Designing a minibinder against a Bacteroidota translational machinery protein

The target is a translational machinery protein from Bacteroidota, or possibly one domain of it.

Target sequence: MMKVINKPDDLRLFCNQTKQPMKYQNKKVAGVWIDHDHAYIIRSSDYKSNGLFEIQEKIKADHHPEHSGSEHTFHQKQAQEQHKFFSALTSHLNQADALYIFGPGKAQEQLRNYLIEDKQYKNKEIVTGTAQHQTPNQLIAQVREHFYHN

Starting binder: MSEREEYEEGIKELIFQIEWYANYIRAKIYNFLYFMEDYEEYYKKYPDDSEALLKLFEEKEKKLYEDISFALNMMAEILEVIAQALEIIKQ

Predicted starting complex, target first:
């Protein structure tokens, strides 16, 4: 049915109706797929929610190829490796206003908990999720759907 | 603000929204193209799974049509309202 505009308030109300699907229109957005070994930073080149999402960065955690030493030393190395891995991610994420962090295990929640302790991330929206599919195309699609479906 | 200025502000907002809905359509098309790449790779490896894959393809195709139709309808309404507002400003 055709809309009829007779006064400025009619136009204002129409504009408000038509922008309801545009939650992220003025936000810089990025997705992060993460497990214990890898993180993929998924965003458009200018961080726009309506841009062309691509895997912009691939960050790999450093691992020792074999276990050595005592159980105590092994756990210290794992904690240091995780901290170094998450720390490396912060420089890739700090420009975003909204983050979607997802993965197959616990790493997405661990990264969220790491980031929320940083004052630079205090005002950022951080949403976590699970990954059902792991092809690069599936990762990109999941990020795009999150920012265009919400 | 004058009535003319209020109409002009609304038109500028609606022009921005047209661009947003166009990009929405582009994003939905790219998601479908990415799905098609994965679908073709899987079907080559496992052609005997074809009925389940075909059903998934048809569901994704229908969803794409629905999403594009939604955005096109929104854009059509927006363009009509812009035209009405321009006619009012024209005096």
């Amino acid at each position: 049915m055709m809309k009829v505009i007779n006064k400025p308030d009619d136009l204002r109300l129409f504009c408000n109706q038509t922008k309801q699907p545009m939650k992220y229109q003025n936000k810089k957005v990025a997705g992060v797929w993460i497990d214990h070994d890898h993180a993929y930073i998924i965003r458009s080149s200018d961080y726009k929610s309506n841009g062309l999402f691509e895997i912009q960065e691939k960050i790999k955690a450093d691992h020792h190829p074999e276990h050595s030493g005592s159980e105590h030393t092994f756990h210290q190395k794992q904690a240091q490796e995780q901290h170094k891995f998450f720390s490396a991610l912060t420089s890739h994420l700090n420009q975003a206003d909204a983050l979607y962090i997802f993965g197959p295990g616990k790493a997405q929640e661990q990264l969220r908990n790491y980031l929320i302790e940083d004052k630079q991330y205090k005002n950022k929206e951080i949403v976590t999720g699970t990954a059902q599919h792991q092809t690069p195309n599936q990762l990109i699609a999941q990020v795009r759907e999150h920012f265009y479906h919400n | 603000m004058s009535e003319r200025e209020e109409y002009e502000e609304g038109i500028k907002e609606l022009i921005f929204q047209i661009e947003w809905y166009a990009n929405y359509i582009r994003a939905k098309i790219y998601n479908f193209l990415y799905f098609m790449e994965d679908y073709e790779e899987y079907y080559k490896k496992y052609p005997d799974d074809s009925e389940a894959l075909l059903k998934l393809f048809e569901e994704k195709e229908k969803k794409l049509y629905e999403d594009i139709s939604f955005a096109l309808n929104m854009m059509a309404e927006i363009l009509e309202v812009i035209a009405q507002a321009l006619e009012i400003i024209k005096q």

All structures and binding effects described here, however believable, were computed and not measured.

The first step, F70W + E80D + I88K in the binder's second helix, was predicted to improve binding. W70 kept the contact with target P21, D80 left target M2 and only brushed K3, and K88 lay against target N6 instead of I5. No single change can take the credit, and all three entered the running best.

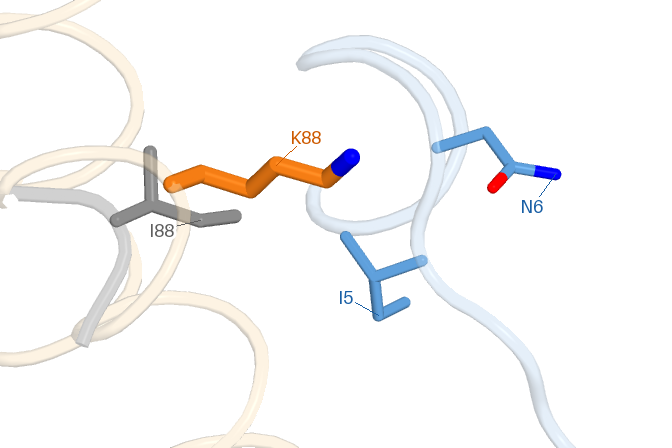
I88K beside target I5 and N6, with the old side chain gray, the new one orange and target residues blue. These views use one predicted model apiece and draw its polar contacts as dashes; the text follows the consensus of the predictions, so the two can differ.

With L14F + Q17A + E77D, predicted affinity decreased sharply, and the binder could not be placed reliably. Its L14 had rested on target F14 and C15, while its Q17 had hydrogen-bonded to target T18 and the C15 backbone. Crowding at one position and lost bonds at the other may both have contributed.

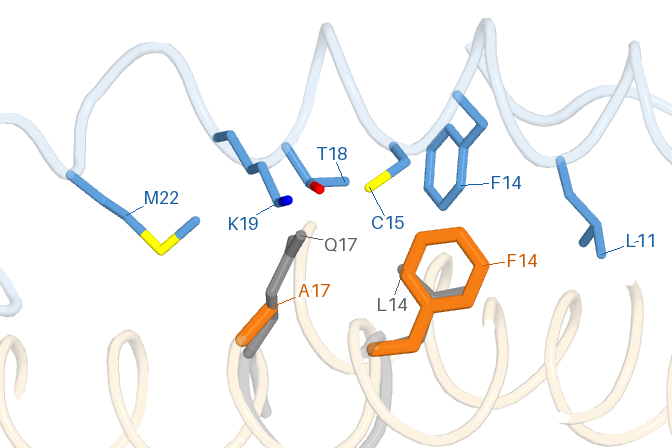
L14F and Q17A with target F14, C15, T18 and M22.

E6A + Q17F + E77F was predicted to impair binding. Binder A6 still touched target P8, and F77 reached target M1. F17 covered much the same surface as the glutamine, but its ring could not make the hydrogen bonds, a possible cause of the decline.

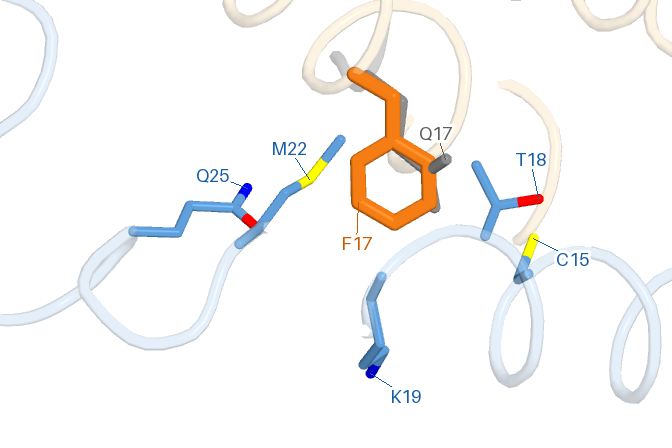
Q17F with target C15, T18, K19 and M22.

Q17D alone also decreased predicted affinity. The aspartate touched target Q20 but gave up the bonds to C15 and T18 and the contacts with K19 and M22. Being shorter and unable to donate a hydrogen bond, it probably could not stand in for glutamine.

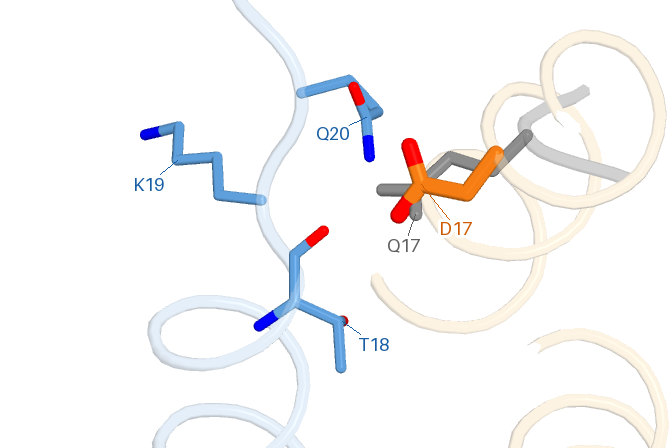
Q17D near target T18, K19 and Q20, with the old binder overlaid on the new pose.

The next step, L14A + Q17G + E77D, was predicted to impair binding. Binder A14 only grazed target C15 and G17 hardly reached target M22, although D77 settled against target M2 and F14. Trimming the first two side chains likely left the patch poorly filled, and glycine also tends to destabilize helices.

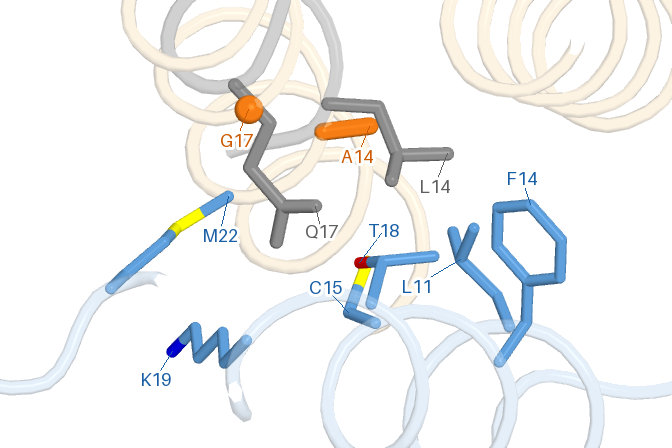
Q17G and L14A with target F14, C15, T18 and M22.

Y34V increased predicted affinity and joined the running best. The tyrosine had touched target N137 and I140, with a backbone hydrogen bond to N137. Valine sat against N137, Q138 and A141, while binder D38 moved its hydrogen bond from target T135 to Q138. The compact side chain may have let the helices settle together better.

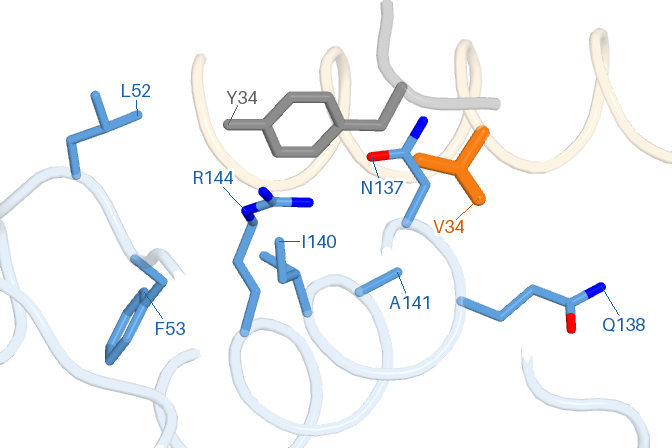
Y34V among target N137, Q138, I140 and A141.

Y24W + D38E + M74I was predicted to impair binding severely. Binder I74 kept its contact with target T18, but W24 lost target Y148 and N150, and E38 lost Q138. The salt bridge from binder K28 to target E145 also disappeared. Either larger side chain could have disturbed the fit.

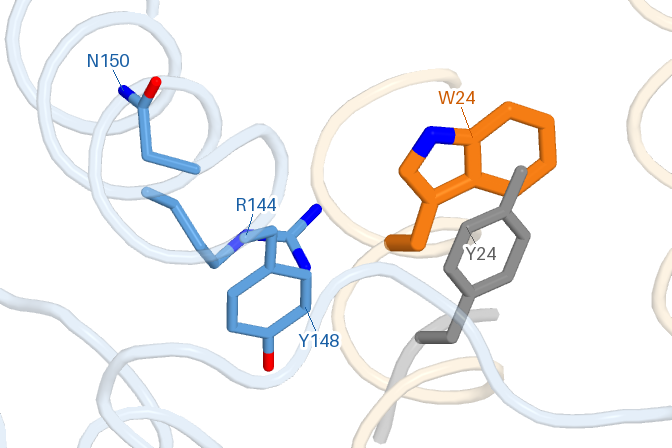
Y24W near target R144, Y148 and N150.

Predicted affinity stayed about level with Y24V + R26T + K88L, and the running best stood. Binder V24 held target Y148 but not N150, T26 lost a faint contact with target N50, and L88 touched both I5 and N6 of the target. These positions seem to allow some variation, unless gains and losses cancelled.

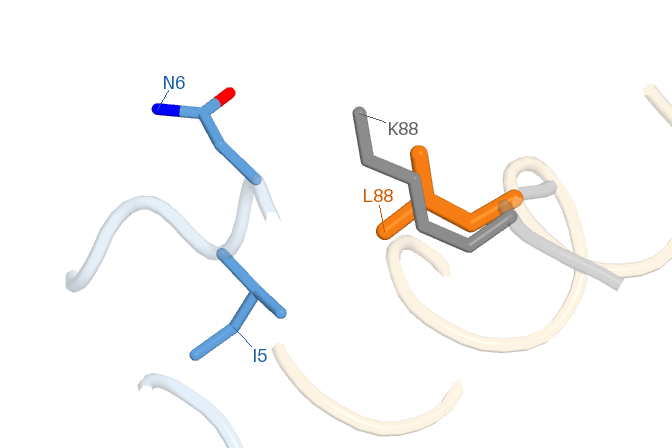
K88L beside target I5 and N6.

D38N brought a large decrease in predicted affinity. The aspartate had hydrogen-bonded to target Q138, which asparagine only skimmed, and binder Y24 came away from target Y148 and N150. Removing the charge may have shifted the pose, though the contacts do not show why such a modest change cost so much.

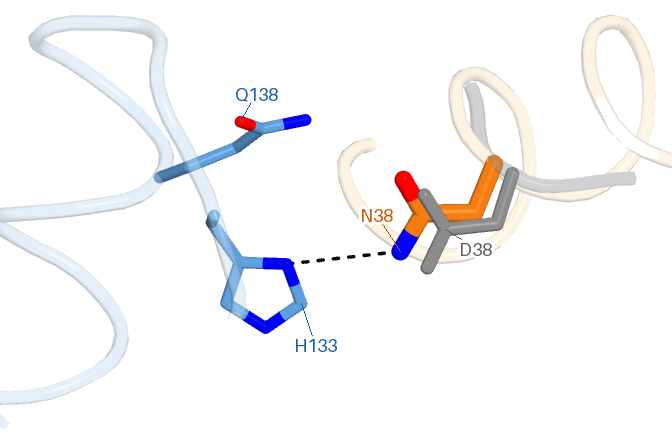
D38N near target H133 and Q138, with the old binder overlaid on the new pose.

W70Y was predicted to impair binding heavily. Tryptophan had spanned target P21 and N150, whereas tyrosine scarcely reached P21, and binder Y24 lost N150 too. The broad double ring appears better suited to bridging these two loop residues.

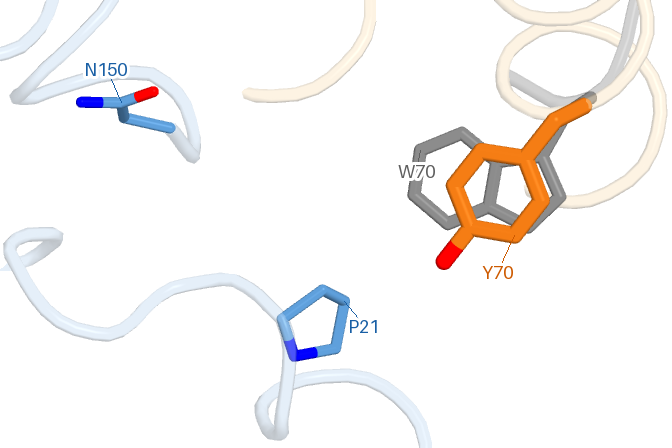
W70Y with target P21 and N150.

Y30L was predicted to improve binding and was carried forward. Leucine lay against target R144, as tyrosine had. Elsewhere, binder E6 gained a salt bridge to target R12, Y21 met target M22, and R26 met target L52. The smaller side chain may have eased the overall fit, since its own contact does not explain the gain.

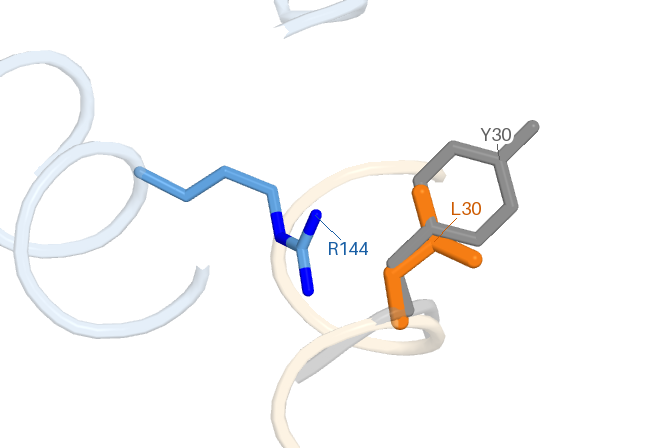
Y30L beside target R144.

Predicted affinity decreased with A27V. Alanine had sat against target Y148, and valine touched R144 as well. Despite the added contact, the branched side chain may have been too bulky here, and it favors a helix less than alanine does.

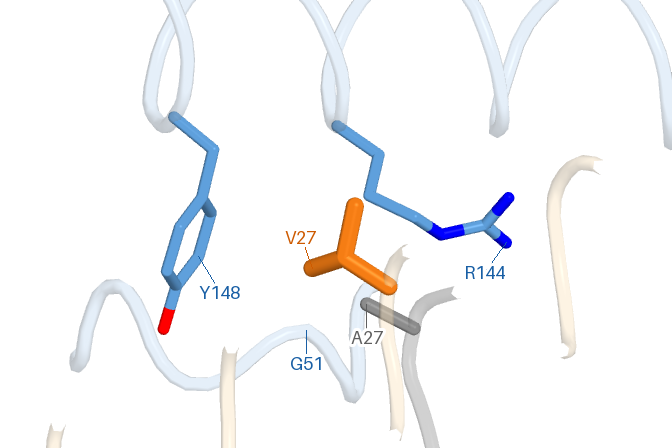
A27V with target G51, R144 and Y148.

I78R caused a steep decrease in predicted affinity. Isoleucine had nestled against target F14 and T18. Arginine traded those contacts for a hydrogen bond to the T18 backbone, while binder Y21 lost its own bond to that backbone. A long, charged side chain probably suits this largely nonpolar patch poorly.

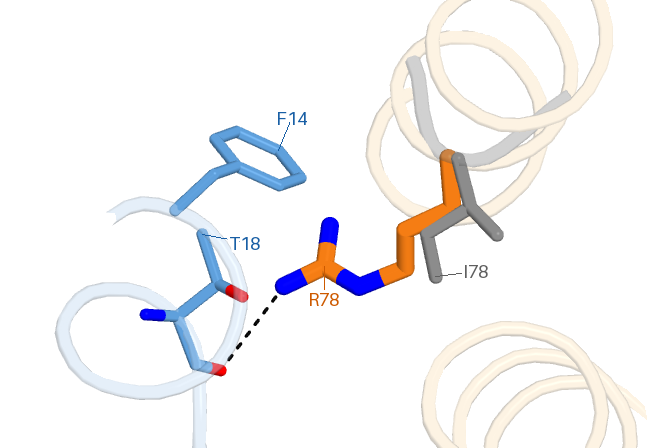
I78R with target F14 and T18.

N31D was predicted to impair binding greatly. Asparagine had hydrogen-bonded to target R144 and the A141 backbone. Aspartate formed a salt bridge with R144 but lost A141, and binder Y24 left target Y148. The new charge pair apparently could not replace an amide able to donate to a backbone carbonyl.

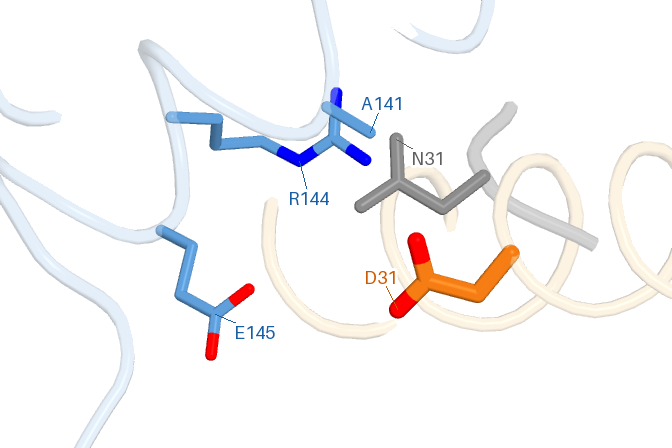
N31D with target A141, R144 and E145.

With N31W, predicted affinity again decreased sharply. Tryptophan touched target A141 and hydrogen-bonded to E145, but the original bonds to A141 and R144 were gone. Both substitutions suggest that this site needs asparagine's small size and its ability to both donate and accept hydrogen bonds.

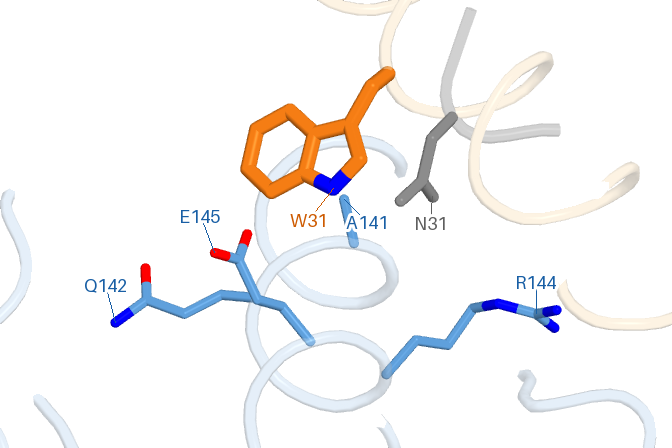
N31W with target A141, Q142, R144 and E145.

E6Q + D38N + I78R was predicted to impair binding, though less than D38N or I78R had alone. Binder Q6 kept target P8 but lost the R12 salt bridge. This time N38 held its bond to target Q138, and R78 stayed against target F14 and T18, bonding to the latter. Those retained contacts may have softened the loss, but binder Q17, Y21 and M74 all gave up contacts with T18.

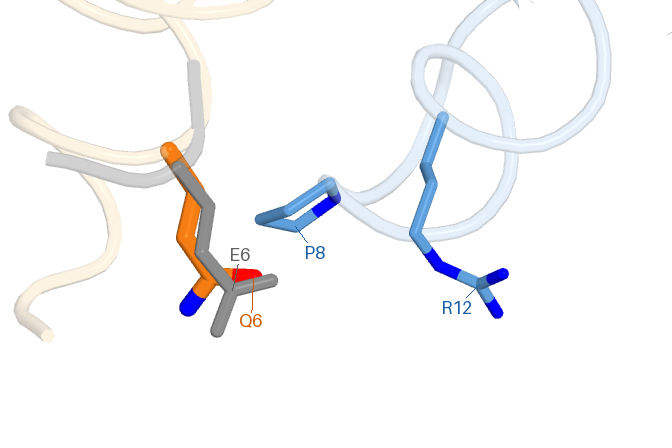
E6Q near target P8 and R12.

R26K left predicted affinity essentially unchanged and was not kept. Arginine had hydrogen-bonded to the backbone of target N50 and touched L52, while lysine found no lasting partner. Binder E6 also lost its salt bridge, suggesting that neither interaction was crucial.

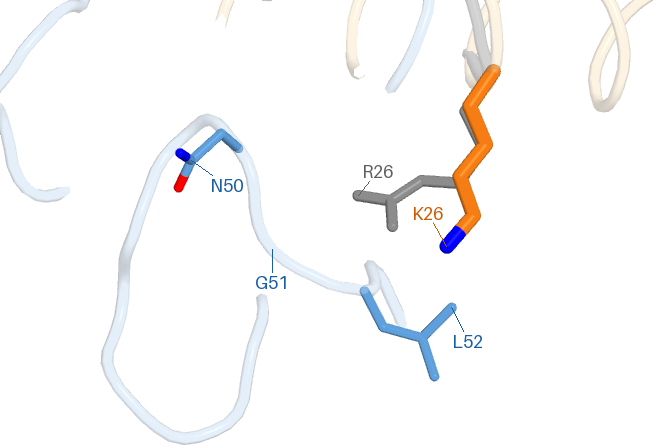
R26K near target N50, G51 and L52.

Y7K + W20I + L30P was predicted to impair binding drastically, leaving no dependable model of the complex. Binder Y7 had lain against target K7 and P8, and W20 against target P21, M22 and Y148. Losing these rings could have hurt, as could a helix-breaking proline at binder position 30, but the effects cannot be separated.

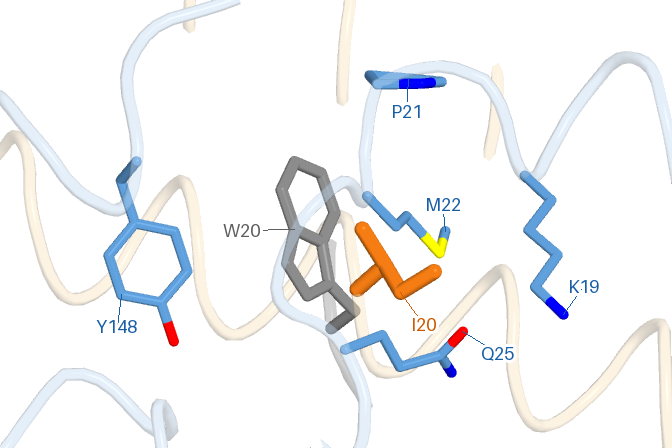
W20I with target P21, M22 and Y148, the variant overlaid on the earlier design's pose.

The best design overall carried Y30L + Y34V + F70W + E80D + I88K. Its predicted affinity was far higher than the starting binder's, and its interface was modelled with confidence.

Final binder: MSEREEYEEGIKELIFQIEWYANYIRAKILNFLVFMEDYEEYYKKYPDDSEALLKLFEEKEKKLYEDISWALNMMAEILDVIAQALEKIKQ

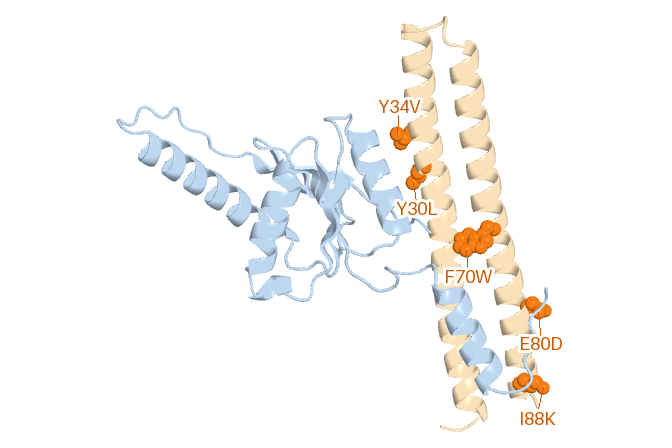
The whole final complex, with the target pale blue, the binder pale orange and side chains that differ from the start as orange spheres.

For this target, the predictions favor precisely placed polar groups on the binder's first helix: Q17 for target C15 and T18, N31 for target A141 and R144, and D38 for target Q138. They favor alanine at binder position 27, and leucine and valine over tyrosine at 30 and 34. On the second helix, they favor the broad W70 across target P21 and N150, and the nonpolar I78 against target F14 and T18. Binder L14 and W20 also look worth keeping, though neither was changed alone, while positions 26 and 88 seem more forgiving.

The predictions argue against replacing the binder's amides at 17 and 31, adding bulk at 27, shrinking the ring at 70 or putting arginine at 78. Even conservative swaps deserve caution, and a new salt bridge or hydrogen bond may not repay the contacts it displaces.